The starting design was a 70-residue minibinder with two helices, lying against a lipid/polyisoprenoid-binding YceI-like domain-containing protein from Bdellovibrionota. Every structure here was predicted, and every verdict on binding came from scoring those models, not from measurement.

Target sequence: MRYLLTMLFILPLTSHACLELQKDSVKVQWTGYKTAAKLGVSGVFTDVKHDGKTKAETIDDLINGASLTMNLSTPSSGDASRDANLKNKFFKLIGNQATAKVTKIAKGLARVDVKMGKKTVEVALSPDLKDDVLTLTGTLDMFDFAIDSAFASISKTCRALHEGKTWNDVALKITANVTPCKAQ

Starting design: SVSIGDLMIVFNLILEIDEAQELIKAAEAAAAAATDGEEQAEYQRRTRRYKRIRRQLARQLQRQLRRMKQ

Predicted structure:
């Protein structure tokens, strides 16, 4: 009796990972801080138009070169009076829209050009994909643009409200649903 | 011409005015609910102080907005 031992080499099927961004899930959140404990006030924009790839093999390929157009006319921060003040006194200065464009991915950071009115600022956002939610996070520090007597005057005026400290950070968070691509 | 720093100043002033408005509302409600005259007077003093702060911030905001339009 002879047994033929057939060594079956199972070659791994190399498949490209496939990630799909759900365009209607894109949200942009901002957080301003008012207290010594760094407790924040947050607002969200949900009317956000995505222009870019909706399918890619990697997060970097999915987001590189992508742009968002945010409708600024409907801020939502959980307080109607605050939303009205932001709309009428702040976002109106920027206009009806702001844009964010990922211009470069390097060292695990997305370099994002945020255009507000006629001005553009570059921010660094850190991407993270967890539980089918892609999150890009970073901060905008007001001291990076200018420190002047205006901030000192505001802090002095507000001393009784929050122990004489004013936080100069604005945290930014972009979220989208990103799932494995569906089979045809 | 409007700078990014100018925008950040406006944003901060709006949030500080919002905080002052929240404190005014809370102090007015506490004054209305107070059953002790000394307690009521304290909340009325806080209300006046917070209203003064809000007016100062509103003037700062108006001056900042006018400067940015020039």

The first helix made most of the contacts. Its Leu7, Val10, Phe11 and Ile14 covered a hydrophobic patch around the target's Leu86, Phe90 and Leu93, while its Asp18 and Glu22 paired with target Arg82. The second helix rested mainly on target Thr157 and Leu161.

## Round 1: Glu16

Changing glutamate 16 to isoleucine left predicted binding about the same. The glutamate had touched target Cys158 and hydrogen-bonded to target His162. Isoleucine kept the first contact and traded the bond for packing against target Thr35, apparently an even exchange. The starting design remained the parent sequence, the best so far and the basis for the next edit.

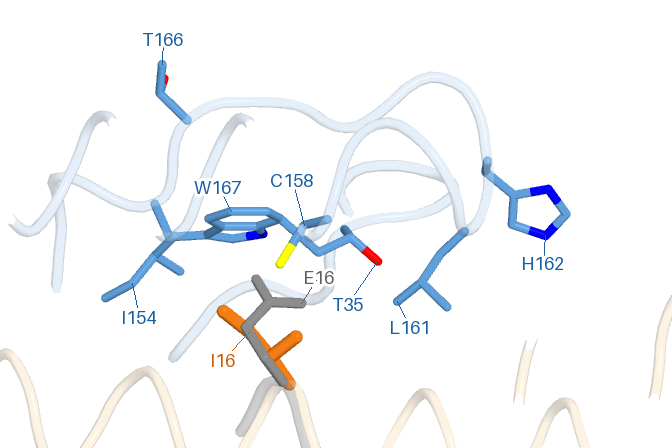
Glutamate 16 to isoleucine near target Thr35, Cys158 and His162, with the old side chain gray, the new one orange and target residues blue. Each close-up shows one of several predicted models, with close polar atoms joined by dashes; a bond that most other predictions lack is treated as absent in the text.

## Round 2: Glu19

Glutamate 19 to aspartate made no real difference by the score. The shorter acid still lay against target Lys34, now forming a salt bridge with it and a hydrogen bond to target His162. Two hydrophobic contacts disappeared elsewhere, perhaps cancelling any benefit, and the edit was not kept.

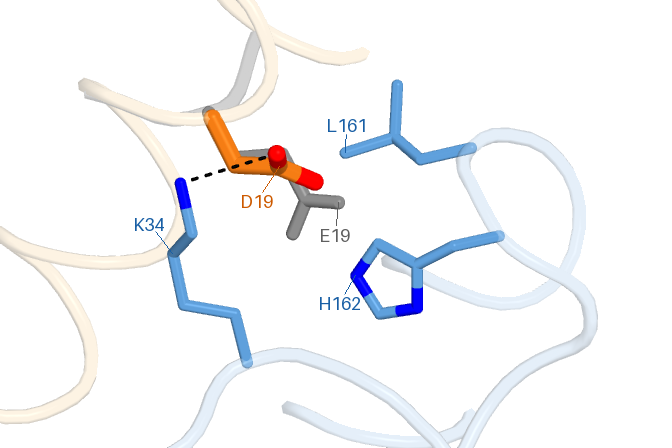
Glutamate 19 to aspartate beside target Lys34, Leu161 and His162.

## Round 3: Ile14

Isoleucine 14 to tyrosine was predicted to impair binding severely. The isoleucine had nestled among target Asn85, Leu86, Lys89 and Phe90, and the variant could not be placed reliably. A large ring with a polar tip probably did not fit that space. The parent sequence stood.

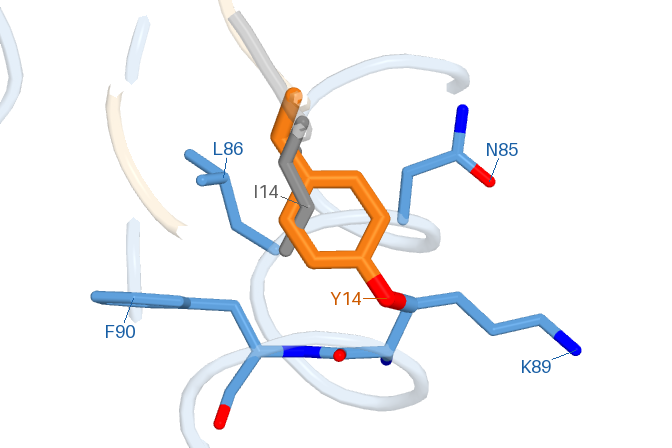
Isoleucine 14 to tyrosine among target Asn85, Leu86, Lys89 and Phe90.

## Round 4: Phe11 and Glu19

Phenylalanine 11 to leucine, together with glutamate 19 to arginine, scored about level with the parent sequence. The smaller leucine lost target Trp30, Leu86 and Val170, retaining Phe90 and adding Met142. Arginine left target Lys34 and hydrogen-bonded to the backbone of target Leu161. One edit may have offset the other, and neither was retained.

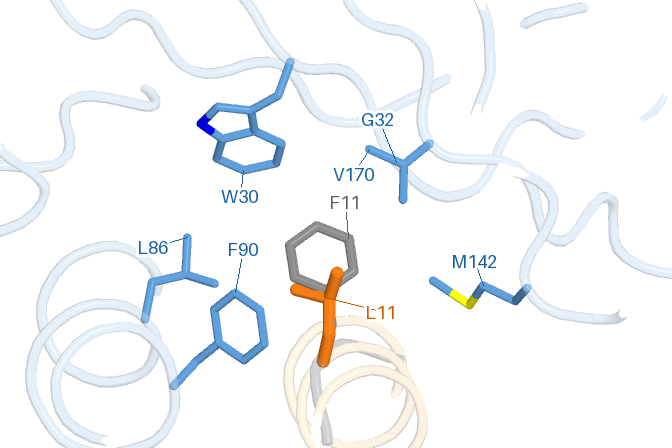
Phenylalanine 11 to leucine with target Trp30, Leu86, Phe90, Met142 and Val170.

## Round 5: Ile53

With isoleucine 53 to glutamate, predicted binding was essentially unchanged. The isoleucine had rested on target Thr157 and Leu161, whereas glutamate touched target Cys158 and Ala160 and hydrogen-bonded to the backbone at Ala160 and Leu161. Accessible backbone seemed to let polar contacts substitute for packing here. The edit was dropped.

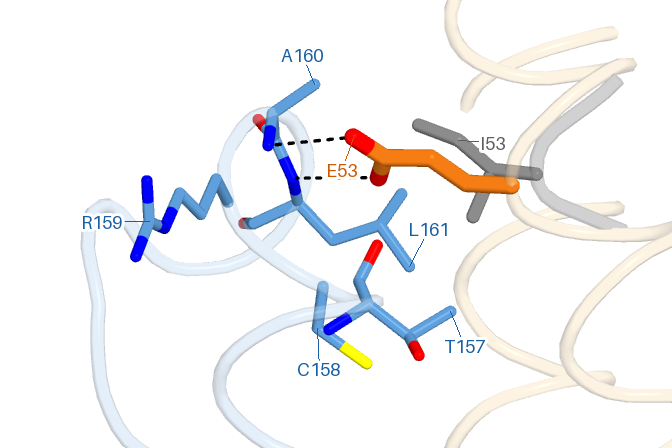
Isoleucine 53 to glutamate along target Thr157, Cys158, Ala160 and Leu161.

## Round 6: Asn12

Asparagine 12 to leucine was predicted to improve binding. The asparagine had only grazed target Met142, Ile154, Thr166 and Trp167, while leucine settled against target Met142 and Cys158. These largely nonpolar surroundings offer an amide few partners, so a similarly sized hydrocarbon probably suited them better. This variant became the parent sequence.

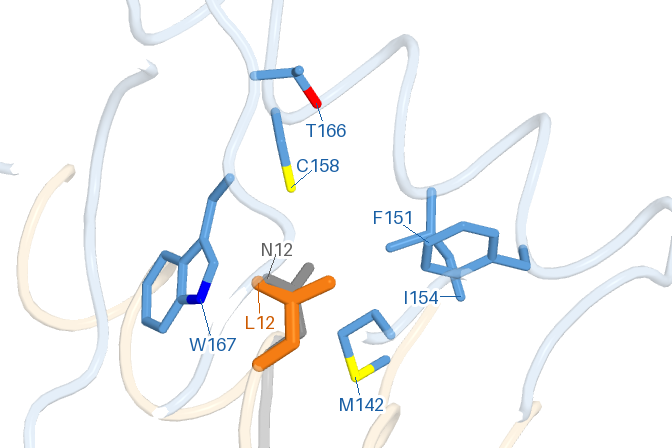
Asparagine 12 to leucine near target Met142, Phe151, Ile154 and Cys158.

## Round 7: Leu13, Leu15, Leu57 and Gln60

Leucine 13 to isoleucine, leucine 15 to phenylalanine, leucine 57 to tryptophan and glutamine 60 to isoleucine were jointly inferior by the score. Position 13 stayed on target Ile154, Phe15 exchanged target Arg82 for Val41, and Trp57 spread from target Thr157 onto three neighbours. Ile60, however, could not make glutamine's hydrogen bonds to target Ser153 and Thr157, and binder Glu19 lost a salt bridge to target Lys34. The polar losses may have outweighed the extra packing. All four edits were discarded.

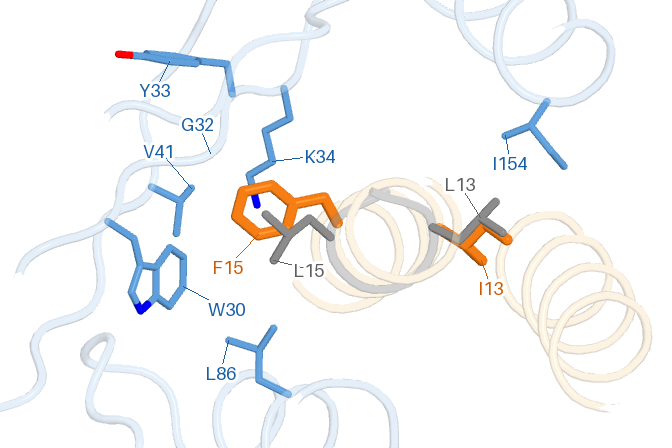
Leucine 15 to phenylalanine and leucine 13 to isoleucine, with target Trp30, Gly32, Val41 and Ile154.

## Round 8: Glu16 and Ala31

Glutamate 16 to histidine plus alanine 31 to glutamate proved superior by the score. Histidine kept target Cys158 and gave up the bond to target His162 for packing on Thr166. Position 31 had no consistent target contact before or after. That makes the histidine the likelier contributor, although glutamate could have acted indirectly through charge or helix stability. Both were carried forward.

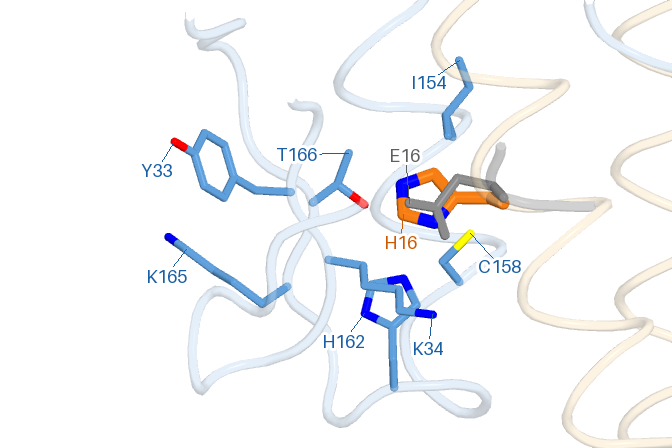
Glutamate 16 to histidine near target Lys34, Cys158, His162 and Thr166.

## Round 9: Leu15

Leucine 15 to aspartate was far inferior by the score. Leucine had covered Gly32 and Val41 on the target's strands, and with aspartate the prediction found no dependable arrangement. Burying a charge against nonpolar surface costs it its water without supplying a partner, the probable explanation. Leucine stayed.

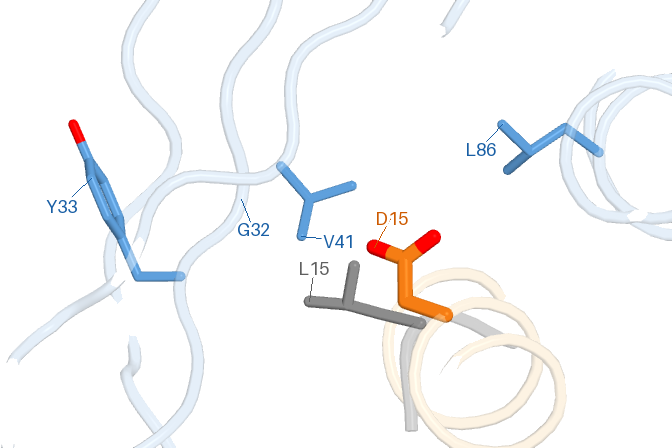
Leucine 15 to aspartate, laid onto the earlier design's pose, with target Gly32, Tyr33, Val41 and Leu86.

## Round 10: Leu7 and Leu15

The pair leucine 7 to isoleucine and leucine 15 to isoleucine was predicted to impair binding. Ile7 held target Phe90 and Ile94 but lost Leu93, and Ile15 held target Val41 but lost Gly32. Isoleucine branches closer to the backbone than leucine, so equal size need not mean equal fit. The round could not separate the two effects, and the parent sequence was unchanged.

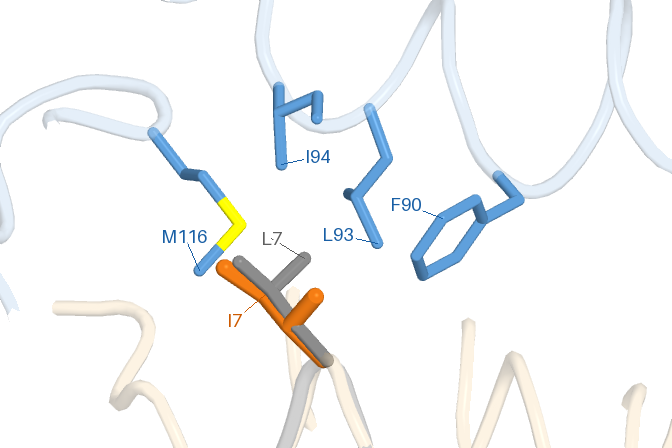
Leucine 7 to isoleucine against target Phe90, Leu93, Ile94 and Met116.

## Round 11: Leu7, Phe11, Leu23 and Gln60

Leucine 7 to alanine, phenylalanine 11 to isoleucine, leucine 23 to valine and glutamine 60 to methionine were together predicted to impair binding greatly. No trustworthy complex emerged. The first two shrank the side chains covering target Phe90, the third shortened one resting on target Leu161, and the last removed the amide bonded to target Ser153 and Thr157. The combined loss was plausibly too much, and none was kept.

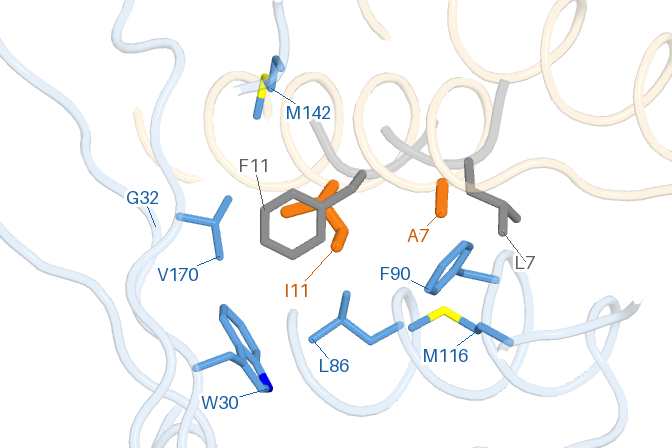
Phenylalanine 11 to isoleucine and leucine 7 to alanine, with target Trp30, Leu86, Phe90 and Met142.

## Round 12: His16, Asp18, Tyr50 and Gln56

Combining histidine 16 to valine, aspartate 18 to tyrosine, tyrosine 50 to phenylalanine and glutamine 56 to leucine gave a much inferior design by the score. Val16 no longer reached target Thr166. Tyr18 removed a likely repulsion from target Asp79, but also the salt bridge to target Arg82. Positions 50 and 56 kept their contacts, while binder Phe11 lost two of its partners. Blame could not be pinned on one edit, and the set was rejected.

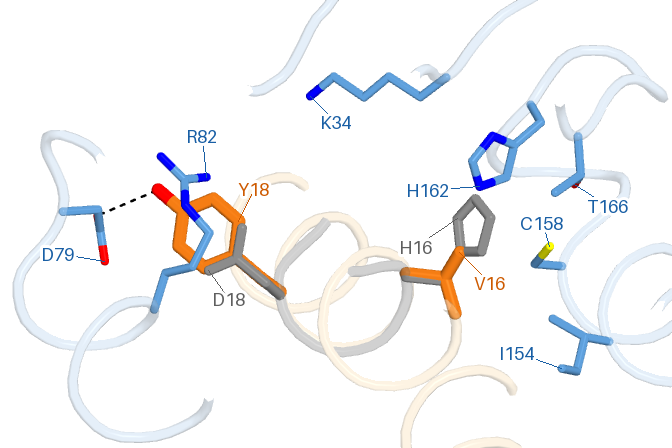
Histidine 16 to valine and aspartate 18 to tyrosine, with target Asp79, Arg82, Cys158 and Thr166.

## Round 13: Phe11 and Leu12

Predicted binding fell sharply with phenylalanine 11 to leucine and leucine 12 to tyrosine. Leu11 retained only target Phe90, while Tyr12 touched the same target residues as leucine had: Met142, Phe151 and Ile154. Since Leu11 was tolerated in round 4, the bulkier tyrosine, or the combination, may have disturbed the helix's seating. Neither edit advanced.

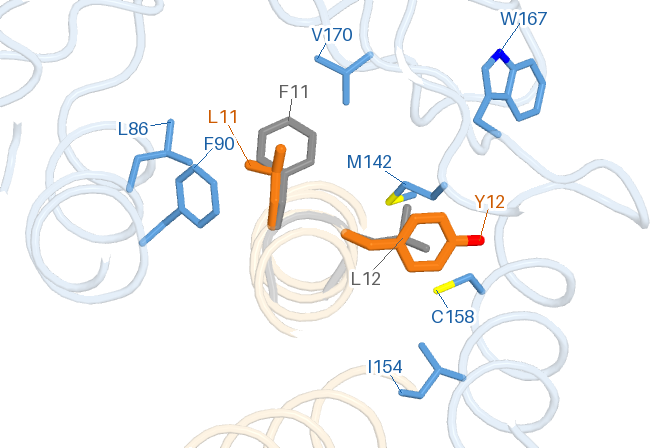
Leucine 12 to tyrosine and phenylalanine 11 to leucine, with target Phe90, Met142, Ile154 and Val170.

## Round 14: Val2, Leu7, Glu19 and Ile53

Valine 2 to threonine, leucine 7 to isoleucine, glutamate 19 to aspartate and isoleucine 53 to valine were collectively predicted to improve binding. Position 2 still only brushed target Lys119, Ile7 again lost target Leu93, and Val53 lost target Ala160. Asp19 left target Leu161 and formed a salt bridge with target Lys34, but that edit alone had been neutral in round 2, so the contacts did not fully explain the gain. Ile7's presence here hinted that Ile15 was the problem in round 10. All four entered the parent sequence.

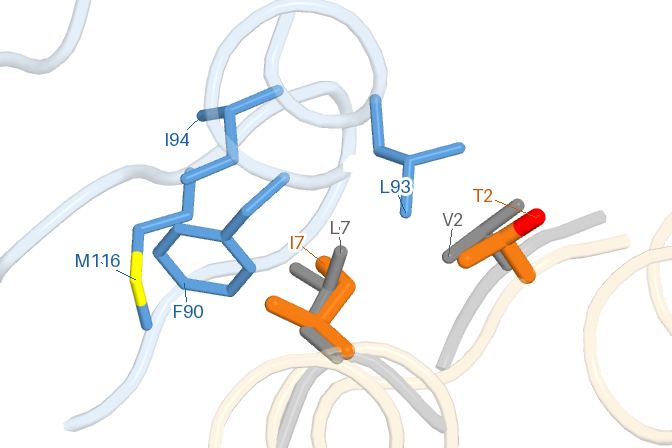
Leucine 7 to isoleucine and valine 2 to threonine, with target Phe90, Leu93, Ile94 and Met116.

## Round 15: His16 and Leu57

By the score, histidine 16 to tyrosine with leucine 57 to glutamine was markedly inferior. Tyrosine replaced a hydrogen bond to target Thr166 with bonds to the backbone of target Tyr33 and Trp167. Glutamine hardly met target Thr157 and Cys158, where leucine had packed. Lost packing or crowding by the larger ring could have been responsible, and both edits were set aside.

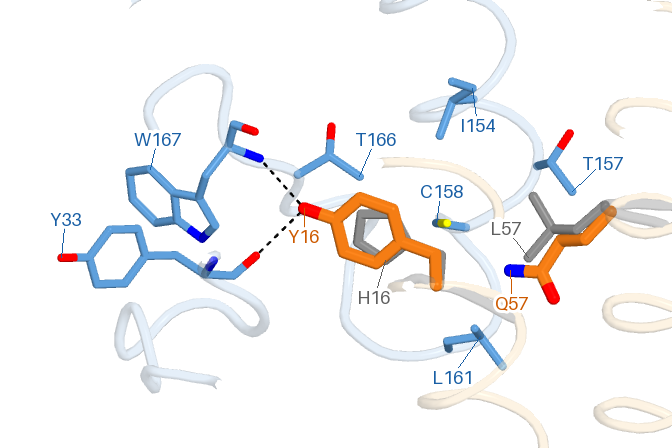
Histidine 16 to tyrosine and leucine 57 to glutamine, with target Tyr33, Thr157, Cys158 and Trp167.

## What the target wanted

The best design came from round 14. It carried Thr2, Ile7, Leu12, His16, Asp19, Glu31 and Val53, had a confidently predicted interface, and was far superior to the start by the score.

Final design: STSIGDIMIVFLLILHIDDAQELIKAAEAAEAAATDGEEQAEYQRRTRRYKRVRRQLARQLQRQLRRMKQ

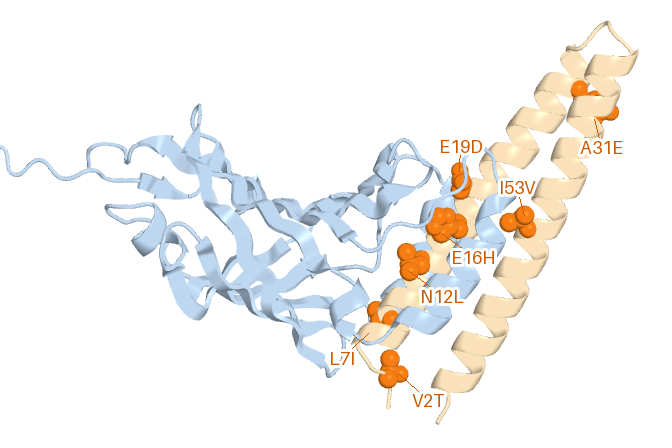
The whole final complex, with the target pale blue, the binder pale orange and side chains that differ from the start as orange spheres.

The predictions favored a closely fitted hydrophobic face on the first helix: leucine or isoleucine at 7 and isoleucine at 14 around target Phe90, leucine at 12 against target Met142, and leucine at 15 over target Gly32 and Val41. Phenylalanine at 11 reached more of the target than leucine did.

Around that core, the preferred design had histidine at 16 by target Thr166 and acids at 18, 19 and 22 facing target Arg82 and Lys34. On the second helix, it kept leucine at 57 on target Thr157 and glutamine at 60 bonded to target Ser153 and Thr157, though neither position was tested alone. Positions 19 and 53 tolerated varied chemistry.

The clearest things to avoid, as modelled, were tyrosine at 14 and aspartate at 15. Combinations that shrank several core side chains, put tyrosine at 12, or removed the polar groups at 18 or 60 were also disfavored.